# A nanobody against the deacylase GEK1

The nanobody in this study covers a surface made mostly of loops on GEK1, a D-aminoacyl-tRNA deacylase from Arabidopsis thaliana. The site offers a cluster of histidines, several aromatic rings, backbone groups available for hydrogen bonding, and side chains of both charges.

Target sequence: MVTLIVATTADPASINPAAALLAMPGWTAGPILPPDIKSFSNKQTRVIQHDRSIVKEDDLDLRWEEATGEVVDEVIFLSRHTAVSNRPALTVHPIGVLHLKDGESPPQGGKPGWAALPSTRIGPWFRLLKKMAEAHGLVPEFEITLEATHHGPITNKPTMFLEIGSTEEYWKRQDAAQVMALLMWEGLGLGGSEEVGKWKSETGKRKVLLGIGGGHYAPRHMDIALKDDIWVGHLLSGYSLPMEDPTQTKTTPGENYIGGNWRQSIKAAFEATKASFPGGEILAHLDHKSFKGWQKKAITEFLAEESINVGKPNDFT

Starting nanobody: EVQLVESGGGLVQPGGSLRLSCAASGFTFSSYEMSWVRQAPGKGLEWVAVIYSGGSETDYVDSVKGRFTISRDNAKKSLYLQMNSLRAEDTAVYYCARISEDFPSGYYGMDVRGQGTLVTVSS

Co-folded model of the target and the binder:
């Protein structure tokens, strides 16, 4: 079983970390995937380089298996990060498109109401990235942060994105690209050290964060993710939890229905997180400032109905 | 300062055509995916089309496929939407947007900044 790292030549924040990783020892040329996708191999790691939008190339895990006979265990995407603020950042996040309903077309890939299996490495590699960025002098210039679950492409195996942002000058930064390459080198154990962030059957009593609410950069959940030995699943920002105000939609006396996609979003994110962390203790952490009283009540009741445990920050030990 | 200025809207009969334009400034236009979004009266924003920085890869919401064509001219820092076979349900304010992952403007991943351009499709 192999780890598939995906880069695109269309994006300097993608291709530059891949090139930095491929400059390290042990890489050999691999097969060319249709239509003309180059690949490279080192131990159990495969790097592919295509030339299209990274969020539009679906099912690369299955396509690798079909072309090579090798089973993909996880997928890591290398990408640029864009932000209205234009602030420099190094980011890690799971993917999914939870805010859209069936029949709506996602502009950044994926499919409506879908959450990919989150990589088990998101939490451990976020902490490792922060340490490496500090050690290599990128902090405080670059903010090291998680992002909430968003966009595609479609994958069928545990997935995460590693990103450099947030403008063209920072996408091209070679020192940032080198730190991302070091993260992958050490995190995958390619230099001979023990790899980081693999979920093992004996790990099964560990706490797994499911983030509910907050902004795109998950500030309340990130404090928990910085704790030792905490694993990270999906992080649902407010935009993934559309809730209809019952005072604006009330049409039936006595009904306490709260419309919107928020139930499906939580369910999809929970089930995908559960599938990535067999035997893990998933704790939903609510960013309380993100919710009005009626929203918090509805979410708490739904979590109880679905047998999803709620965790306060101190429950993550 | 990032600026996006939409133009080309107007009143048109069903079955007619319009071409919208967006003039961009204050950022490296050629490096960004660009999009058109629209807001019908009394409704939220709806994504319409996206075009990648190279100009050859595009995608559309199902309701406009085959009728609308998004294009860009990187040398002129301009984005376009050719709208054919217009229908009453296409009536909206149309906005040009820069793709961004952290968005304050209410629609996921769309950095909307301009005043928009009104398209009215009516007999």
């Amino acid at each position: 079983m192999v780890t598939l790292i995906v880069a695109t030549t269309a994006d300097p924040a993608s291709i530059n970390p891949a090139a930095a990783l491929l400059a390290m020892p042990g890489w050999t040329a691999g097969p060319i995937l249709p239509p003309d996708i180059k690949s490279f191999s080192n131990k159990q790691t495969r790097v592919i380089q295509h030339d299209r939008s990274i969020v539009k190339e679906d099912d690369l895990d299955l396509r690798w298996e079909e072309a090579t006979g090798e089973v993909v265990d996880e997928v890591i995407f290398l990408s640029r990060h864009t932000a209205v603020s234009n602030r420099p950042a190094l980011t890690v996040h799971p993917i999914g498109v939870l805010h859209l309903k069936d029949g709506e077309s996602p502009p950044q890939g994926g499919k409506p109401g879908w959450a990919a299996l989150p990589s088990t490495r998101i939490g451990p590699w976020f902490r490792l990235l922060k340490k490496m960025a500090e050690a290599h002098g990128l902090v405080p210039e670059f903010e090291i942060t998680l992002e909430a679950t968003h966009h595609g492409p479609i994958t069928n195996k545990p997935t995460m994105f590693l990103e450099i942002g947030s403008t063209e000058e920072y996408w091209k930064r070679q020192d940032a690209a080198q730190v991302m390459a070091l993260l992958m080198w050490e995190g995958l154990g390619l230099g001979g050290s023990e790899e980081v962030g693999k979920w093992k059957s004996e790990t099964g009593k560990r706490k797994v964060l499911l983030g509910i609410g907050g902004g795109h950069y998950a500030p309340r959940h990130m404090d928990i993710a910085l704790k030792d030995d905490i694993w990270v699943g999906h992080l649902l920002s407010g935009y993934s939890l559309p809730m209809e105000d019952p005072t604006q939609t009330k049409t039936t006396p006595g009904e306490n229905y709260i419309g919107g996609n928020w139930r499906q979003s939580i369910k999809a994110a929970f089930e995908a997180t559960k599938a990535s962390f067999p035997g893990g203790e998933i704790l939903a952490h609510l960013d309380h400032k993100s919710f009005k009283g009626w929203q918090k009540k509805a979410i708490t009741e739904f979590l109880a109905e679905e047998s999803i445990n709620v965790g306060k920050p101190n429950d993550f030990t | 300062e990032v600026q996006l200025v939409e133009s080309g809207g107007g009143l048109v009969q069903p079955g007619g055509s319009l071409r919208l334009s967006c003039a961009a400034s204050g950022f490296t236009f050629s490096s960004y995916e660009m999009s058109w979004v629209r807001q019908a009266p009394g409704k939220g924003l709806e994504w319409v089309a996206v075009i990648y920085s190279g100009g050859s890869e595009t995608d559309y919401v199902d309701s406009v496929k085959g009728r609308f064509t998004i294009s860009r001219d990187n040398a002129k820092k301009s984005l376009y939407l050719q709208m054919n076979s217009l229908r009453a349900e296409d009536t909206a304010v149309y906005y040009c947007a820069r793709i961004s992952e952290d968005f304050p403007s209410g629609y996921y991943g769309m950095d909307v900044r301009g005043q928009g351009t009104l398209v009215t499709v009516s007999s």

Numbering is sequential along each chain and follows no antibody scheme. Every structure and outcome here is a computed view of the interface, not a laboratory measurement.

At the start, the binder's CDR3 lies along target residues H81 to V84 and reaches H150, H216 and Y239. CDR1 meets target E168 and W171, while binder E33 and D59 form salt bridges with target R80 and K56, respectively.

## 1. Y52E

In the prediction, Y52E appears to be neutral. The original CDR2 tyrosine rests against target S53 and K56. A glutamate could in principle pair with that lysine, but the variant has no reliable pose, so contacts cannot explain the tie. The starting design remains the running best.

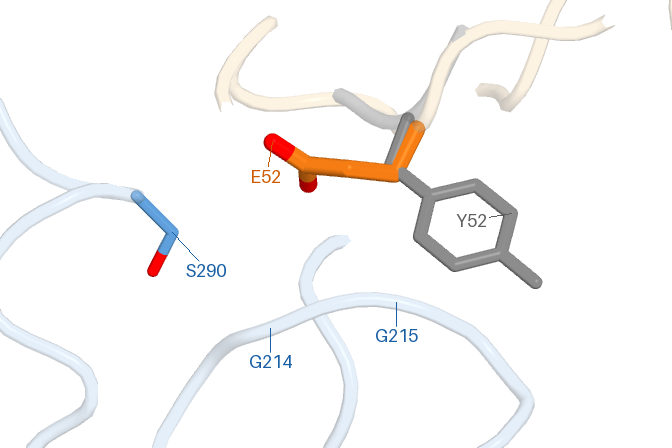
Y52E near target G214, G215 and S290, with the old binder laid onto the new pose, the old side chain gray, the new one orange and target residues blue. The close-ups each come from a single predicted structure, whose polar contacts are dashed; only those that persist from model to model count as bonds in the text.

## 2. F103W/P104D/G109Y

Relative to the running best, F103W/P104D/G109Y is predicted to bind worse. Before these CDR3 changes, F103 touches target Y239, P104 touches target V84, and G109 has no lasting partner. The variant cannot be placed with confidence, so the responsible change is unclear. None is carried forward.

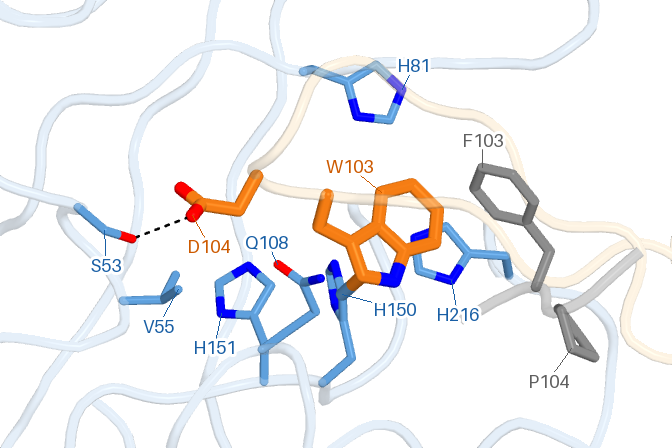
F103W and P104D near target H81, Q108, H150 and H216, with the old binder overlaid on the new pose.

## 3. P104E

When P104E is introduced into the running best, predicted binding improves. Where proline touches target V84, glutamate instead lies against target H216 and hydrogen-bonds to its backbone. Proline's side chain cannot make such a bond, which plausibly explains the gain, even though binder Y108 loses its bond to the target H151 backbone. The change is kept.

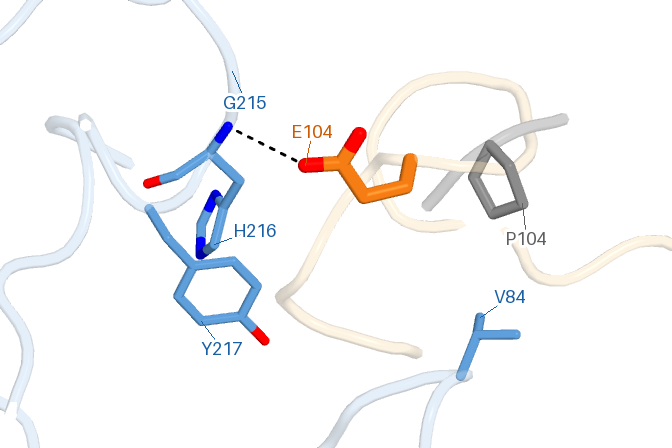
P104E with target V84, G215, H216 and Y217.

## 4. E104D/Y108W

If E104D/Y108W were made, binding would be expected to improve. The shorter aspartate keeps the bond to the target H216 backbone and also meets G215. Binder W108 stays on target H99 but exchanges Y239 for L100. Elsewhere, binder S100 gains a bond to the target T82 backbone, while binder D102 loses its bond to target V84. The shorter acid may fit more snugly, but neither change is tested alone. Both are kept.

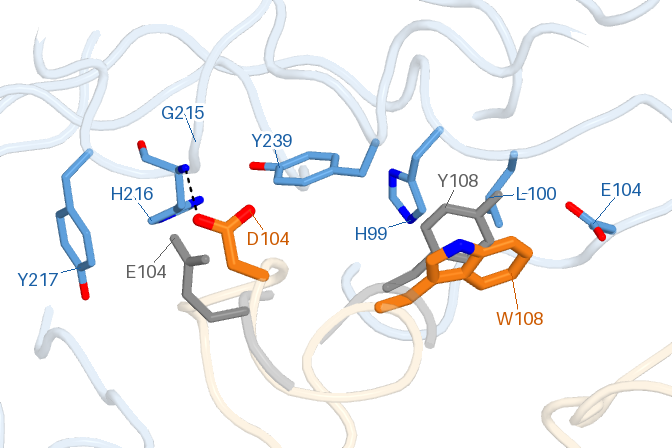
E104D and Y108W with target H99, L100, G215, H216 and Y239.

## 5. S30D/S105T/W108Y

One would expect the S30D/S105T/W108Y variant to bind more tightly than the running best. The restored Y108 regains target Y239 in place of L100. Binder T105 touches target V84 as the serine does, and position 30 in CDR1 has no steady partner in either form. Renewed aromatic contact may help, but hydrogen bonds to target E168 and H81 disappear, so the contacts explain the result only partly. This variant becomes the running best.

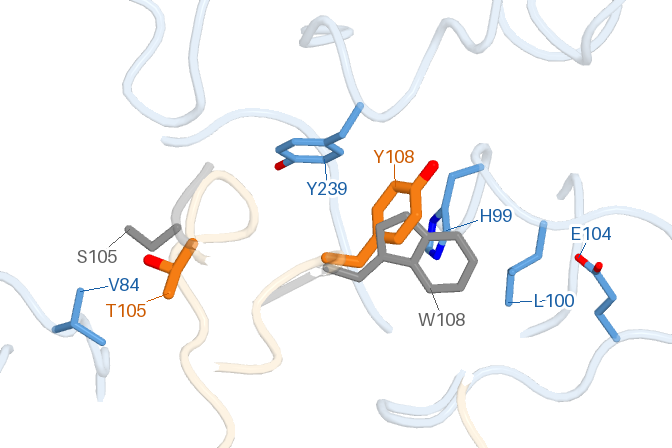
W108Y and S105T with target V84, H99, L100 and Y239.

## 6. S31M/S100H/E101L/D102M

As modelled, S31M/S100H/E101L/D102M appears to compromise binding severely. In the running best, binder S100, E101 and D102 all hydrogen-bond to the target T82 backbone, and binder S31 meets target R80 and W171. The variant has no trustworthy pose. Although much of that bonding uses the binder's main chain, larger or greasier side chains may disturb the loop shape that aligns it. The changes are dropped.

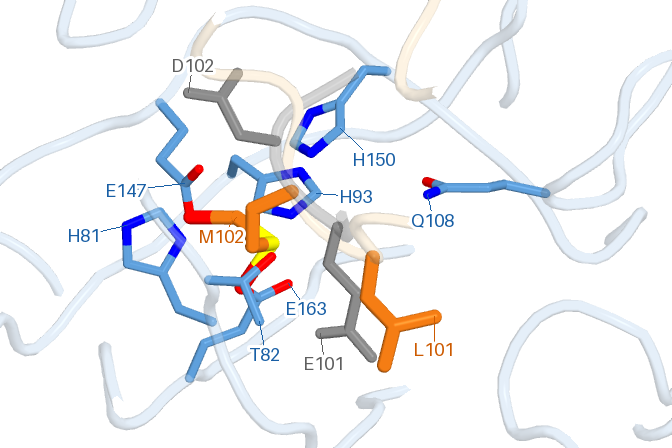
E101L and D102M near target H81, T82, E147 and E163, with the old binder overlaid on the new pose.

## 7. D30S/I99M/S100T/F103W/T105S

Relative to the running best, D30S/I99M/S100T/F103W/T105S is predicted to bind better. W103 keeps the phenylalanine's contacts with target Q108, H150 and Y239 and adds H99 and H151. Binder T100 trades a hydrogen bond for packing against target T82 and A83. Binder M99 stays on target Q108, binder S105 only grazes target V84, and position 30 remains free. A broad indole plausibly suits this histidine-rich patch, though its contribution is not isolated. All five changes are kept.

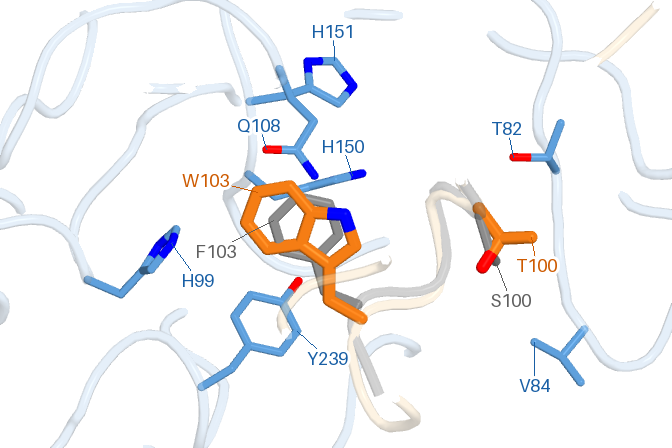
F103W and S100T with target T82, H99, Q108, H150, H151 and Y239.

## 8. S31N/W103Y/S105W

When S31N/W103Y/S105W is introduced, modelled binding weakens. Y103 hydrogen-bonds to target Q108 but no longer reaches H99 or H151. Binder N31 adds a bond to target E168, and binder W105 settles against target V84. These additions may fail to repay the lost histidine contacts, or the bulk at 105 may carry its own cost. The running best stands.

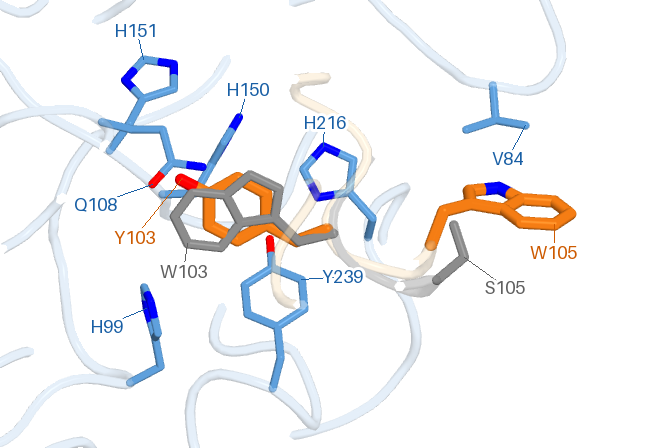
W103Y and S105W with target V84, H99, Q108 and H151.

## 9. Y32H/M99Y/Y108H

If Y32H/M99Y/Y108H were made, binding would be expected to suffer. Each histidine covers less than the tyrosine it replaces: H32 loses target W171, and H108 loses target Y239 and the backbone bond to target Q108. Binder Y99 still touches that glutamine, but binder W103 loses target Q108 and H151, perhaps through crowding by the new ring. The changes are discarded.

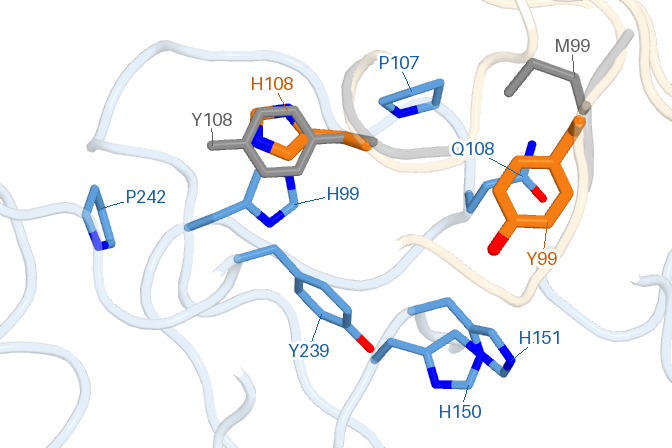
Y108H and M99Y with target H99, P107, Q108 and Y239.

## 10. S31N/D102Y

One would expect the S31N/D102Y variant to bind far more weakly than the running best. N31 again bonds to target E168. Y102 retains target A83, H216 and Y217, and main-chain bonds to target T82 and V84 replace the aspartate's bond to V84. Farther away, binder Y32, Y52 and E57 lose contacts with target W171, V55 and S53, respectively. The large ring may shift the binder, but the contacts do not account for so large a decline. Neither change is kept.

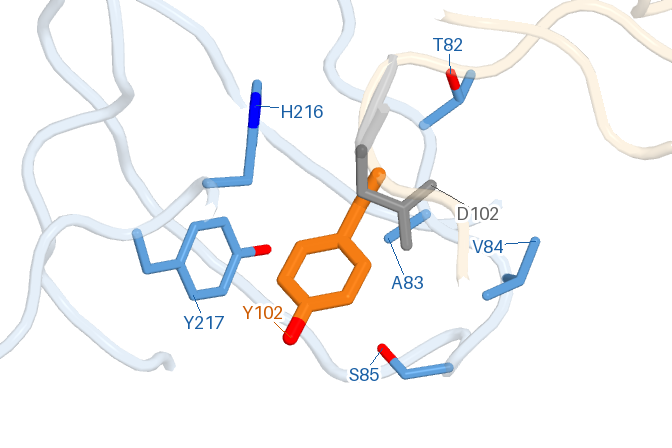
D102Y with target T82, A83, V84, H216 and Y217.

## 11. S31N/T100I/S105Y

In the prediction, S31N/T100I/S105Y appears to compromise binding badly. T100 normally sits against target T82 and A83, and no dependable pose emerges for the variant. Isoleucine adds bulk and removes the hydroxyl shared by serine and threonine, which may matter so close to the target backbone. The other changes could also contribute, and the running best is unchanged.

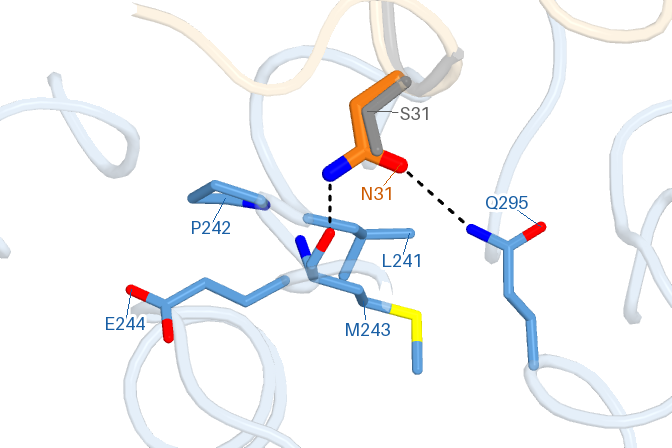
S31N near target L241, P242, M243 and E244, with the old binder overlaid on the new pose.

## 12. S31N/S53T/S56K/S105F

Relative to the running best, S31N/S53T/S56K/S105F is predicted to bind slightly better. N31 adds the bond to target E168 while retaining R80 and W171, and F105 makes fuller contact with target V84. In the binder's CDR2, T53 only brushes target R80, and K56 finds no stable partner. Binder Y32 loses target W171 and binder D102 loses target V84, which may limit the gain. All four changes are kept, and the result suggests that S31N alone does not explain the declines in trials 8, 10 and 11.

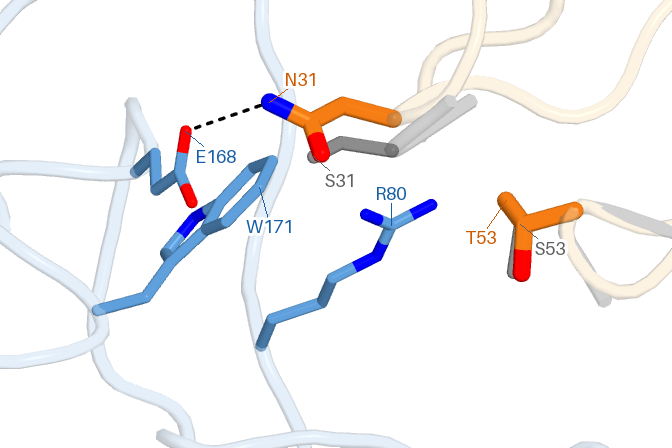
S31N and S53T with target R80, E168 and W171.

## 13. Y52E/W103G

When Y52E/W103G is introduced, predicted binding weakens greatly. Glycine gives up all the tryptophan's contacts, and position 52 loses target S53, V55, K56 and P107. The binder adopts a different pose, with E52 near the like charge of target D287. Since Y52E alone is about neutral in trial 1, loss of the indole is the likelier cause, although that trial uses an earlier design. The changes are dropped.

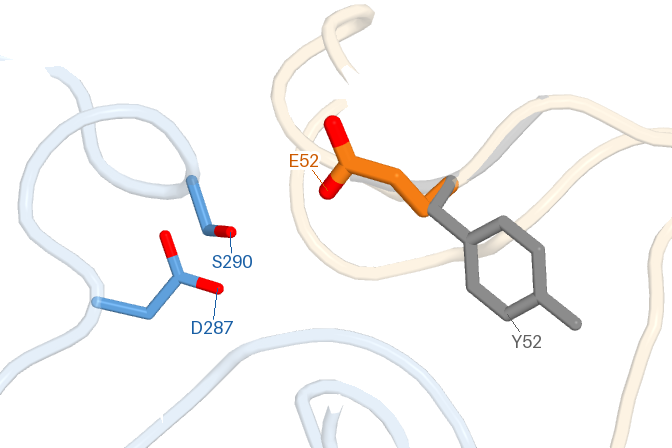
Y52E near target D287 and S290, with the old binder overlaid on the new pose.

## 14. Y32W/T53S/K56S

If Y32W/T53S/K56S were made, binding would be expected to weaken. W32 touches target T82 just as tyrosine does, and the restored serines make little or no contact. The losses are indirect: binder E57 gives up its salt bridge with target R52, and binder Y52 leaves target V55. Some new packing appears nearby, so CDR2 may have shifted, through either the larger ring or the reversions. The running best stands.

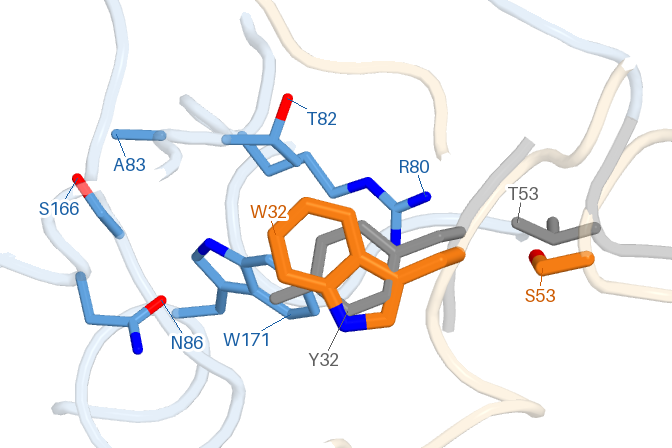
Y32W and T53S with target R80, T82 and W171.

## What the predictions favor

The best design overall comes from trial 12 and is predicted, with a confidently modelled interface, to bind far better than the start. It carries S31N/S53T/S56K/I99M/S100T/F103W/P104D/S105F.

Final nanobody: EVQLVESGGGLVQPGGSLRLSCAASGFTFSNYEMSWVRQAPGKGLEWVAVIYTGGKETDYVDSVKGRFTISRDNAKKSLYLQMNSLRAEDTAVYYCARMTEDWDFGYYGMDVRGQGTLVTVSS

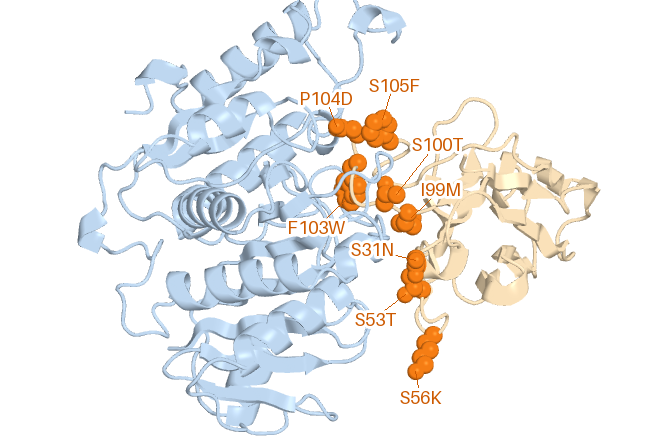
The final complex, with the target pale blue, the binder pale orange and side chains that differ from the start as orange spheres.

CDR3 carries much of the interface. The predictions favor a small hydroxyl-bearing residue at binder position 100, followed by E101 and D102 along the target T82 backbone, even though E101 lies near the target's acidic E147 and E163. They favor tryptophan at 103 among the target histidines, an acid at 104 to bond with the target H216 backbone, and tyrosine at 108 to span target H99 and Y239. Only the acid at 104 is supported by a single change; the rest is inferred from combinations. Position 105 accepts serine, threonine or phenylalanine beside target V84.

Around this core, the favored design pairs binder N31 with target E168 and rests binder Y32 and Y52 on target loops. Binder E33, E57 and D59 meet the positive charges of target R80, R52 and K56, respectively.

The predictions disfavor combinations that shrink the rings at binder positions 103 or 108, replace Y32, or put bulky or hydrophobic side chains at positions 100 to 102.